Reshaping a minibinder against NAD(P)H-quinone oxidoreductase subunit O

The starting design is a 76-residue minibinder made of a beta sheet and a final helix. It sits with its fourth strand alongside a strand of the target, NAD(P)H-quinone oxidoreductase subunit O from Thermosynechococcus vestitus. All structures and binding effects described here are computed predictions, not measurements.

Target sequence: MAIKKGDLVKVVAEKLANSLEALASDHRYPPYLFEGRGEVVDIRGDYAQIKFPVPTPTVWLRLDQLEVAQ

Starting binder sequence: GNYYDYEILDEKYIKDGKNTIAIARVVYKGEDEDDEDELYYQLYLINGDEYDLIAWFIKNEKKATKLAKAILKELQ

Folding the sequences together gives this model.
Amino acid sequence: MAIKKGDLVKVVAEKLANSLEALASDHRYPPYLFEGRGEVVDIRGDYAQIKFPVPTPTVWLRLDQLEVAQ
Amino acid sequence: GNYYDYEILDEKYIKDGKNTIAIARVVYKGEDEDDEDELYYQLYLINGDEYDLIAWFIKNEKKATKLAKAILKELQ
């Protein structure tokens, strides 16, 4: 099932690690990306806007790095 | 880690169609007085009046610019 606005998602760490973004950051990411679920707020091209339950701005992550969470 | 305590030193923008990415030079404060402050680049997707994070901890401006251009091609 395709990811859509309103879904709860989590990051697939293996897929994040194999990305251009990860190479640019030497595989360093904020830990909160991996500590729970985020809500899909919007989708734009190959990216989803995700709100994690942390006091940071929303983030954009590639759809192919996300999976629907229960 | 102190992922919430950073200061933006400078910004530049790359636009492609309706999307704009801010390439921000940022300093992350050390966790205590003995830790060195860390200088990195972050990418923001401009979303109306909001800056949304899209990439973190990029080591230099050349890498940040290259990544920003790649991201813009994949935003529709």
């Amino acid at each position: 099932m395709a990811i859509k606005k309103g879904d709860l998602v989590k990051v697939v760490a293996e897929k994040l690690a194999n990305s251009l973004e990860a190479l640019a950051s030497d595989h360093r990411y904020p830990p909160y990306l991996f500590e729970g679920r985020g809500e899909v707020v919007d989708i734009r091209g190959d990216y989803a806007q995700i709100k994690f339950p942390v006091p940071t701005p929303t983030v954009w992550l590639r759809l192919d790095q996300l999976e629907v969470a229960q | 880690g102190n992922y919430y305590d950073y200061e933006i030193l400078d910004e530049k923008y790359i636009k492609d169609g309706k999307n704009t990415i801010a390439i921000a030079r940022v300093v992350y404060k050390g966790e205590d007085e003995d830790d060195e402050d860390e200088l990195y680049y972050q990418l923001y997707l401009i979303n109306g009046d909001e800056y949304d994070l899209i990439a973190w901890f990029i080591k230099n401006e050349k890498k940040a610019t290259k990544l920003a251009k790649a991201i813009l091609k994949e935003l529709q």

Where the strands meet, binder L53 forms backbone hydrogen bonds with target T58 and W60. In the loop that follows, binder W56 nestles among target Y29, P30, L33, V59 and L61. The binder's helix lies across target L20, E21 and Y47, and salt bridges join binder E38, K59 and E74 to target R28, D26 and R62, respectively.

The first design changes the binder by W56G, which is predicted to be strongly deleterious. Glycine has no side chain to offer the hydrophobic patch around target Y29, L33 and V59, and the binder can no longer be placed reliably. The large ring appears to act as an anchor.

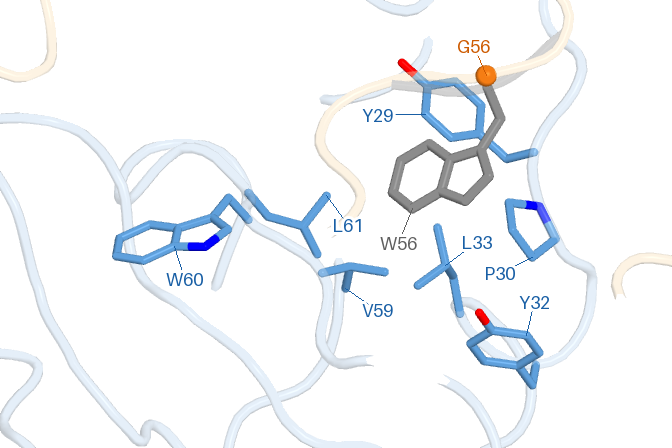
W56G beside target Y29, P30, L33 and V59, with the old side chain in gray, the new one in orange and target residues in blue. In every panel, a dashed line is a polar contact in that particular model; the description keeps to bonds found in a majority of the models.

With Y3I, L45Q and A70F together, the modelled interface deteriorates sharply. Originally, binder Y3 rests on target P30 and P31, L45 leans on target W60, and A70 grazes target L20. No dependable binding position emerges afterward. A lost ring, a newly polar side chain or added bulk could each be responsible.

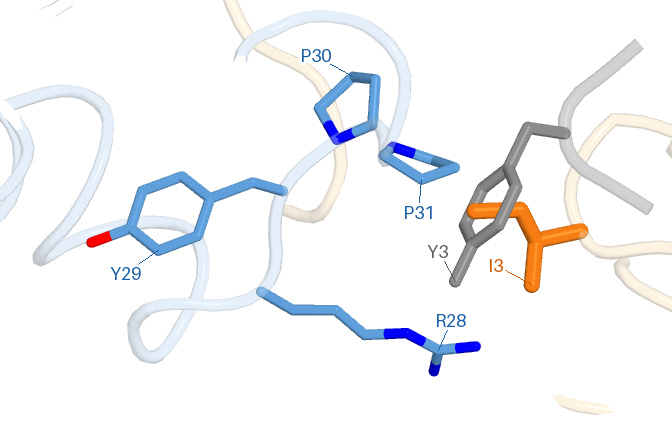
Y3I next to target R28, Y29, P30 and P31.

The combination of Y3D, F57D and E74S is predicted to be neutral. Binder D3 lets go of the target prolines, while D57 trades the ring's contacts for target H27 and a backbone hydrogen bond to target S25. Binder S74 loses the salt bridge to target R62 but keeps the backbone bond to target D46. The lost contacts seem dispensable or compensated, and the starting design is kept.

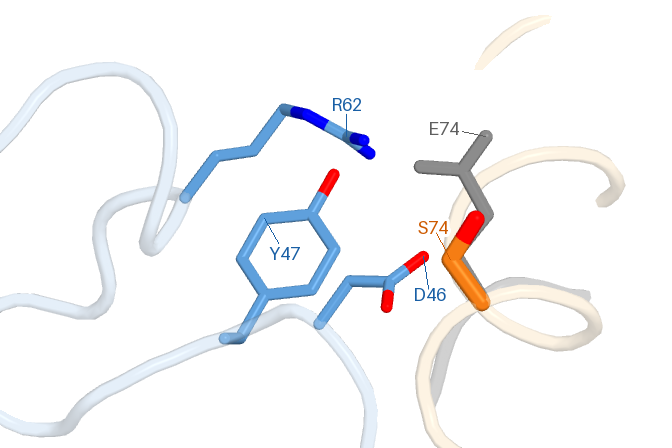
E74S with target D46, Y47 and R62.

Making N19Q, W56F and Q76N leaves the modelled interface about level. Binder Q19 still hydrogen-bonds to target R44, while N76 loses touch with target G45. Binder F56 covers most of the tryptophan's patch, missing only target L61, which suggests that a smaller aromatic ring can serve as the anchor.

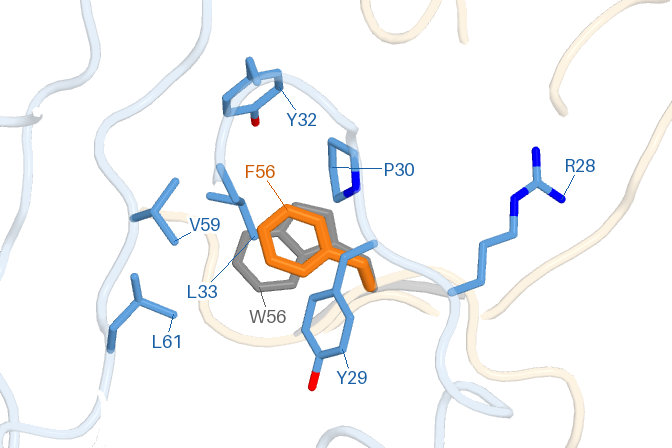
W56F among target Y29, P30, L33, V59 and L61.

On its own, D52T is computed to be unfavorable. The aspartate hydrogen-bonds to target Q49, T58 and W60, and of those partners threonine keeps only W60. Next door, binder L53 loses its backbone bond to target T58 and its contact with target P57. The branched side chain may be disturbing the way the strands pair.

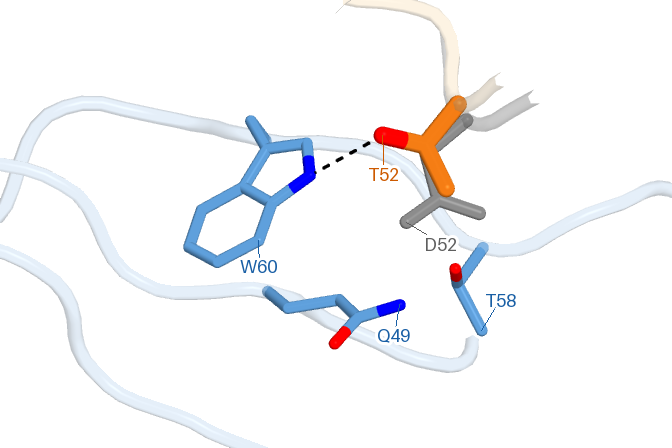
D52T facing target Q49, T58 and W60.

A design carrying E38S, L45N and F57N is computed to be highly unfavorable. It removes the acid that pairs with target R28, the leucine against target W60 and the ring over target R28, Y29 and P30, and it yields no trustworthy placement. This is another large loss involving a polar residue at binder position 45, though neither design isolates that change.

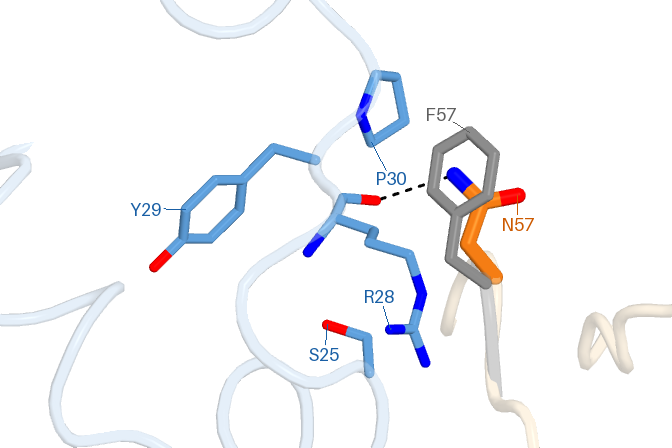
F57N near target S25, R28, Y29 and P30.

When W56F, F57D and K59P are combined, the modelled interface deteriorates. Binder F56 stays on the hydrophobic patch, and D57 pairs with target R28, which loses its links to binder E38 and Y40. Binder P59 gives up the salt bridge to target D26 and only brushes target A24. The lost charge or proline's rigid backbone could contribute.

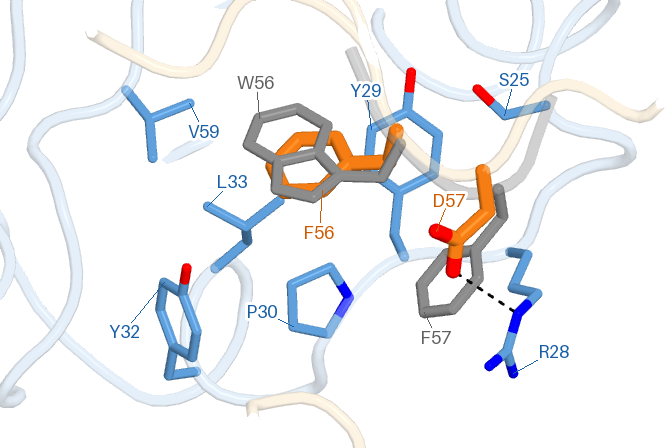
W56F and F57D with target S25, R28, Y29, P30 and L33.

Pairing W56F and F57D with E61K instead is predicted to be deleterious, though with some doubt. Binder F56 and D57 make the same contacts as in the previous design, and binder position 61 has no lasting target contact with either charge. Binder Y4 slips off target Y32, but the contacts offer no clear explanation.

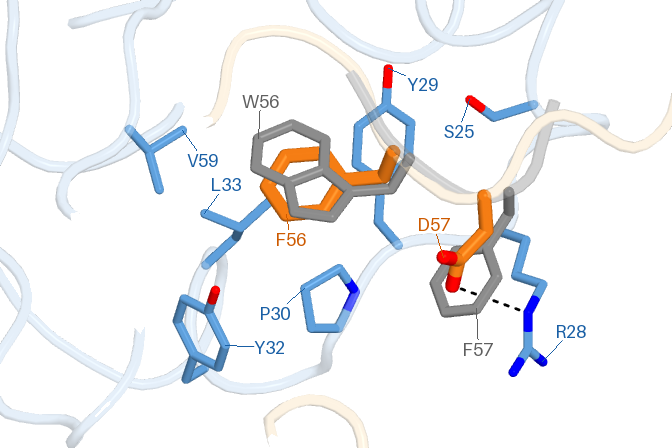
W56F and F57D beside target R28, Y29, Y32, L33 and V59.

Next come I54M, K59F and L75W, whose joint effect is predicted to be neutral. Binder M54 touches target Y47 and W60 as isoleucine does. Binder F59 forfeits the salt bridge to target D26, while W75 reaches beyond target Y47 to R44 and W60. Gains and losses may cancel, and the starting sequence remains the best design so far.

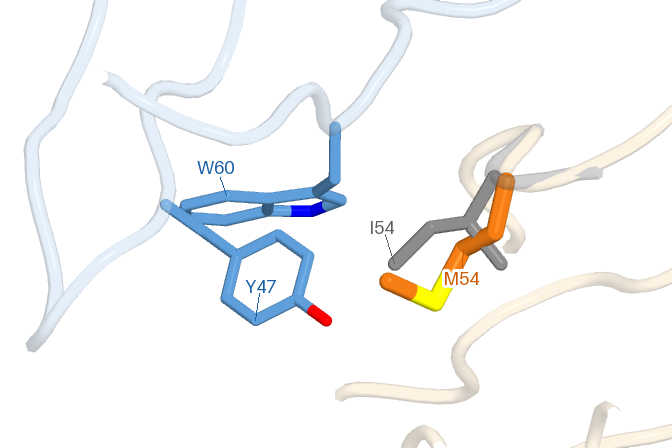
I54M against target Y47 and W60.

With N47D, D52G and E74R, the modelled interface improves. Binder D47 turns a hydrogen bond with target R44 into a salt bridge. Binder R74 replaces an acid lying close to the acidic target D46 with a base that pairs with it, and also lies against target Y47. There are apparent costs: D47 is near target D42 and R74 near target R62, both like charges, while G52 loses the aspartate's hydrogen bonds. Better charge matching plausibly outweighs these, although no single change can take the credit. All three are carried forward.

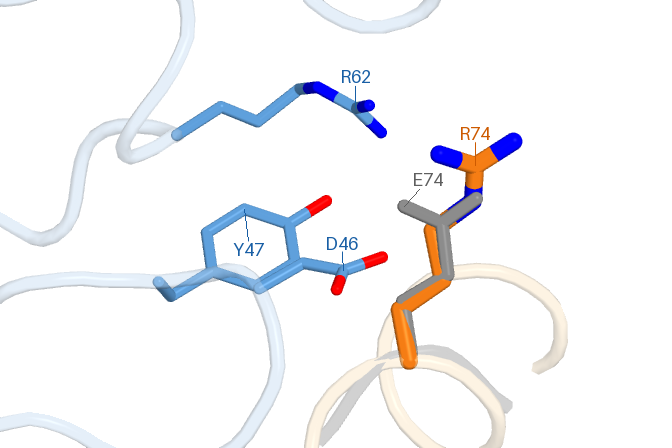
E74R with target D46, Y47 and R62.

On this new background, D35E, I54A and A70H are predicted to be neutral. Binder position 35 stays out of the interface, and position 54 only skims target E21 and W60 with either side chain, so shrinking it may cost little. Binder H70 gains a contact with target L20, but the set brings no net advantage and is not kept.

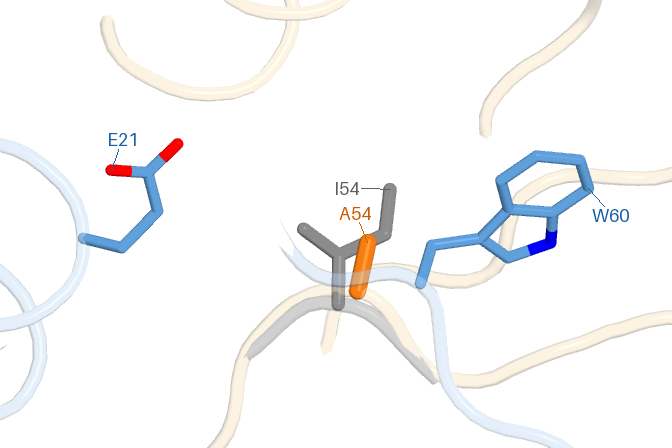
I54A near target E21 and W60.

The set Y6F, L53T and A70H is computed to be favorable. Binder F6 has no persistent target contact. Binder T53 gives up leucine's contact with target P57 but preserves the backbone bonds to target T58 and W60, and threonine generally suits a beta strand. Binder H70 again meets target L20, and L45 now touches target R44. Since A70H also appears in the preceding neutral design, it cannot simply be credited with the gain. This becomes the best design so far.

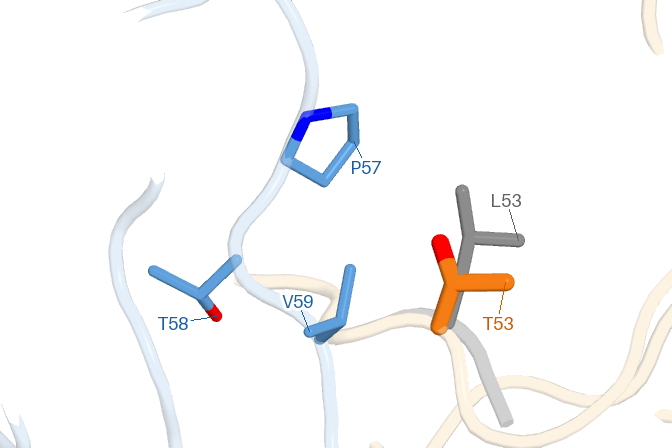
L53T alongside target P57, T58 and V59.

Adding Y4T is predicted to be slightly beneficial. The tyrosine lies against target Y32, V54, P55 and T56, whereas threonine scarcely reaches T56. Elsewhere, binder R74 regains a contact with target Y47 that the previous step had lost, and binder L75 forms a backbone hydrogen bond with target G45. A smaller residue near the binder's N terminus may let the helix settle more closely. The change is kept.

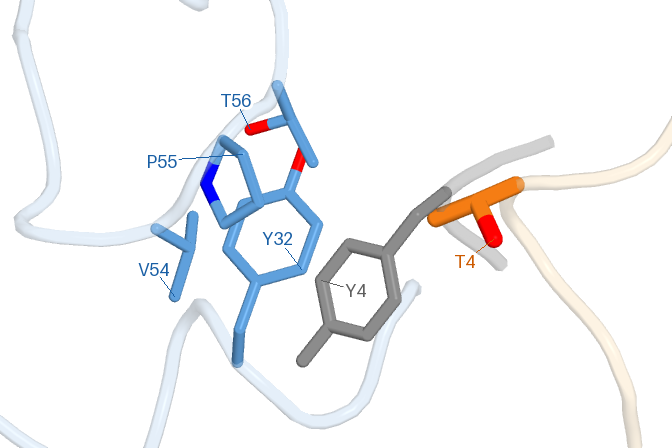
Y4T beside target Y32, V54, P55 and T56.

After I71L, the modelled interface is essentially as good as before. The side chain shifts its contact from target Y47 to target E21. Binder R74 loses its backbone bond to target D46, while the binder's N terminus picks up hydrogen bonds to target R28 and Y32. It looks like an even trade, and I71 stays.

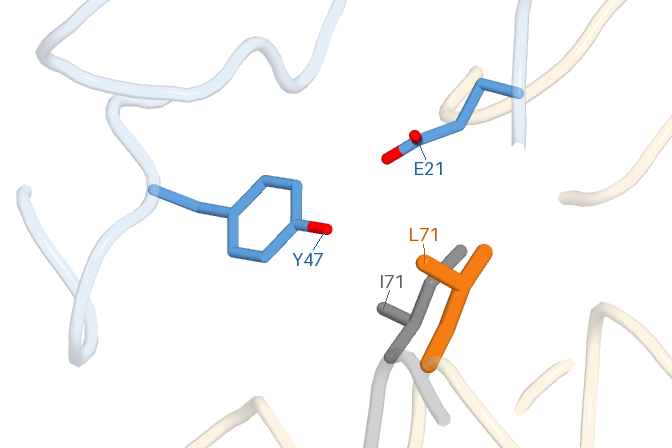
I71L with target E21 and Y47.

Together, G1D, T4Y and I23V are computed to be unfavorable. Binder D1 forms a salt bridge with target R28, the restored Y4 covers target V54, P55 and T56, and V23 stays out of the interface. However, binder R74 leaves target Y47, and L75 loses its bond to target G45. That mirrors the effect of Y4T, so the tyrosine is a reasonable suspect, though the other changes may contribute.

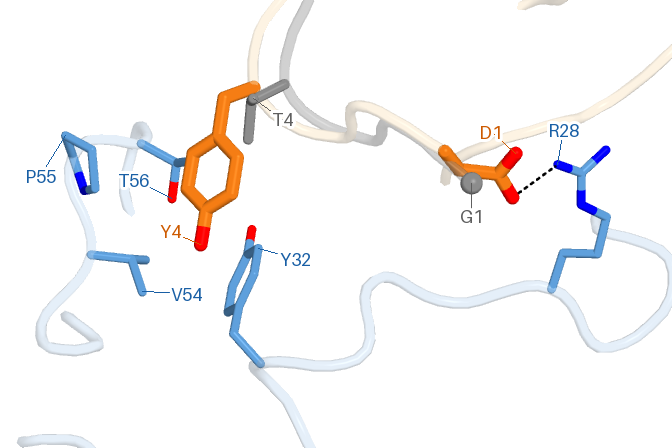
T4Y and G1D with target R28, Y32, V54, P55 and T56.

Taken alone, G1D is predicted to be neutral and is not adopted. Here the aspartate, like the glycine, finds no stable partner on the target. The bond between binder L75 and target G45 disappears again, so losing it is probably not enough to explain the previous result.

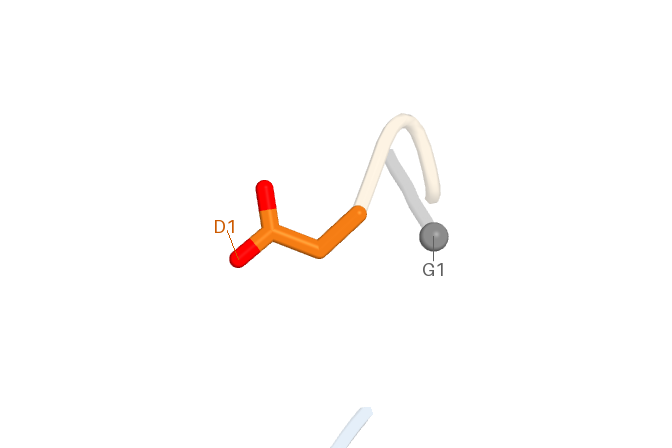
G1D on the binder, with no target residue close enough to be drawn.

The single change F57D makes no appreciable difference to predicted binding. Phenylalanine rests against target R28, and aspartate forms a salt bridge with the same residue. Arginine can partner either an aromatic face or an acid, and the two seem interchangeable here. Binder F57 is retained.

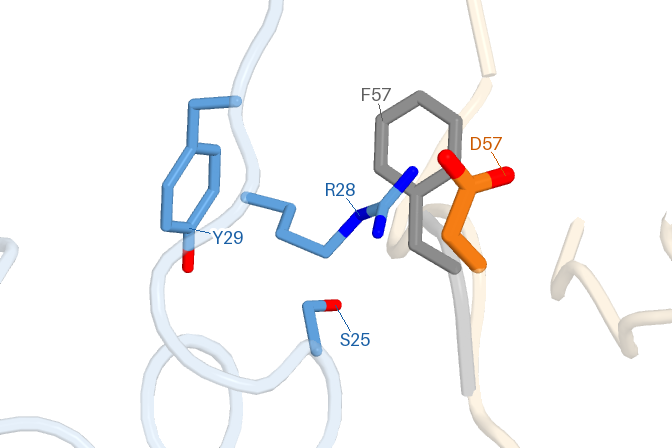
F57D near target S25, R28 and Y29.

The best design overall carries Y4T, Y6F, N47D, D52G, L53T, A70H and E74R. It is computed to be far more favorable than the start, and its interface is predicted with moderate confidence.

Final binder sequence: GNYTDFEILDEKYIKDGKNTIAIARVVYKGEDEDDEDELYYQLYLIDGDEYGTIAWFIKNEKKATKLAKHILKRLQ

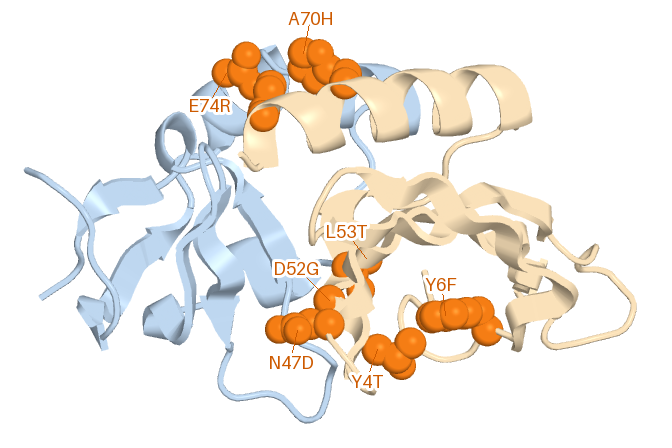
The whole final complex, with the target in pale blue, the binder in pale orange and the side chains that differ from the start as orange spheres.

The predictions favor a binder with an aromatic anchor at position 56, set against target Y29, P30, L33 and V59. Tryptophan fills that role, and phenylalanine covers similar ground, though it appears in no improved design. They also favor intact backbone pairing between binder position 53 and target T58 and W60, which leucine and threonine both support. The best models keep a hydrophobic L45 against target W60 and lay the helix over target L20 and Y47, using binder L67, H70, I71 and L75.

Around that core, the favored pattern is an acid at binder position 47 facing target R44 and a base at 74 facing target D46, tested only together with glycine at 52. Threonine is slightly preferred to tyrosine at binder position 4, and position 57 accepts either a ring or an acid. The predictions argue against stripping the side chain from position 56, against threonine at 52 and, less certainly, against polar residues at 45 or proline at 59.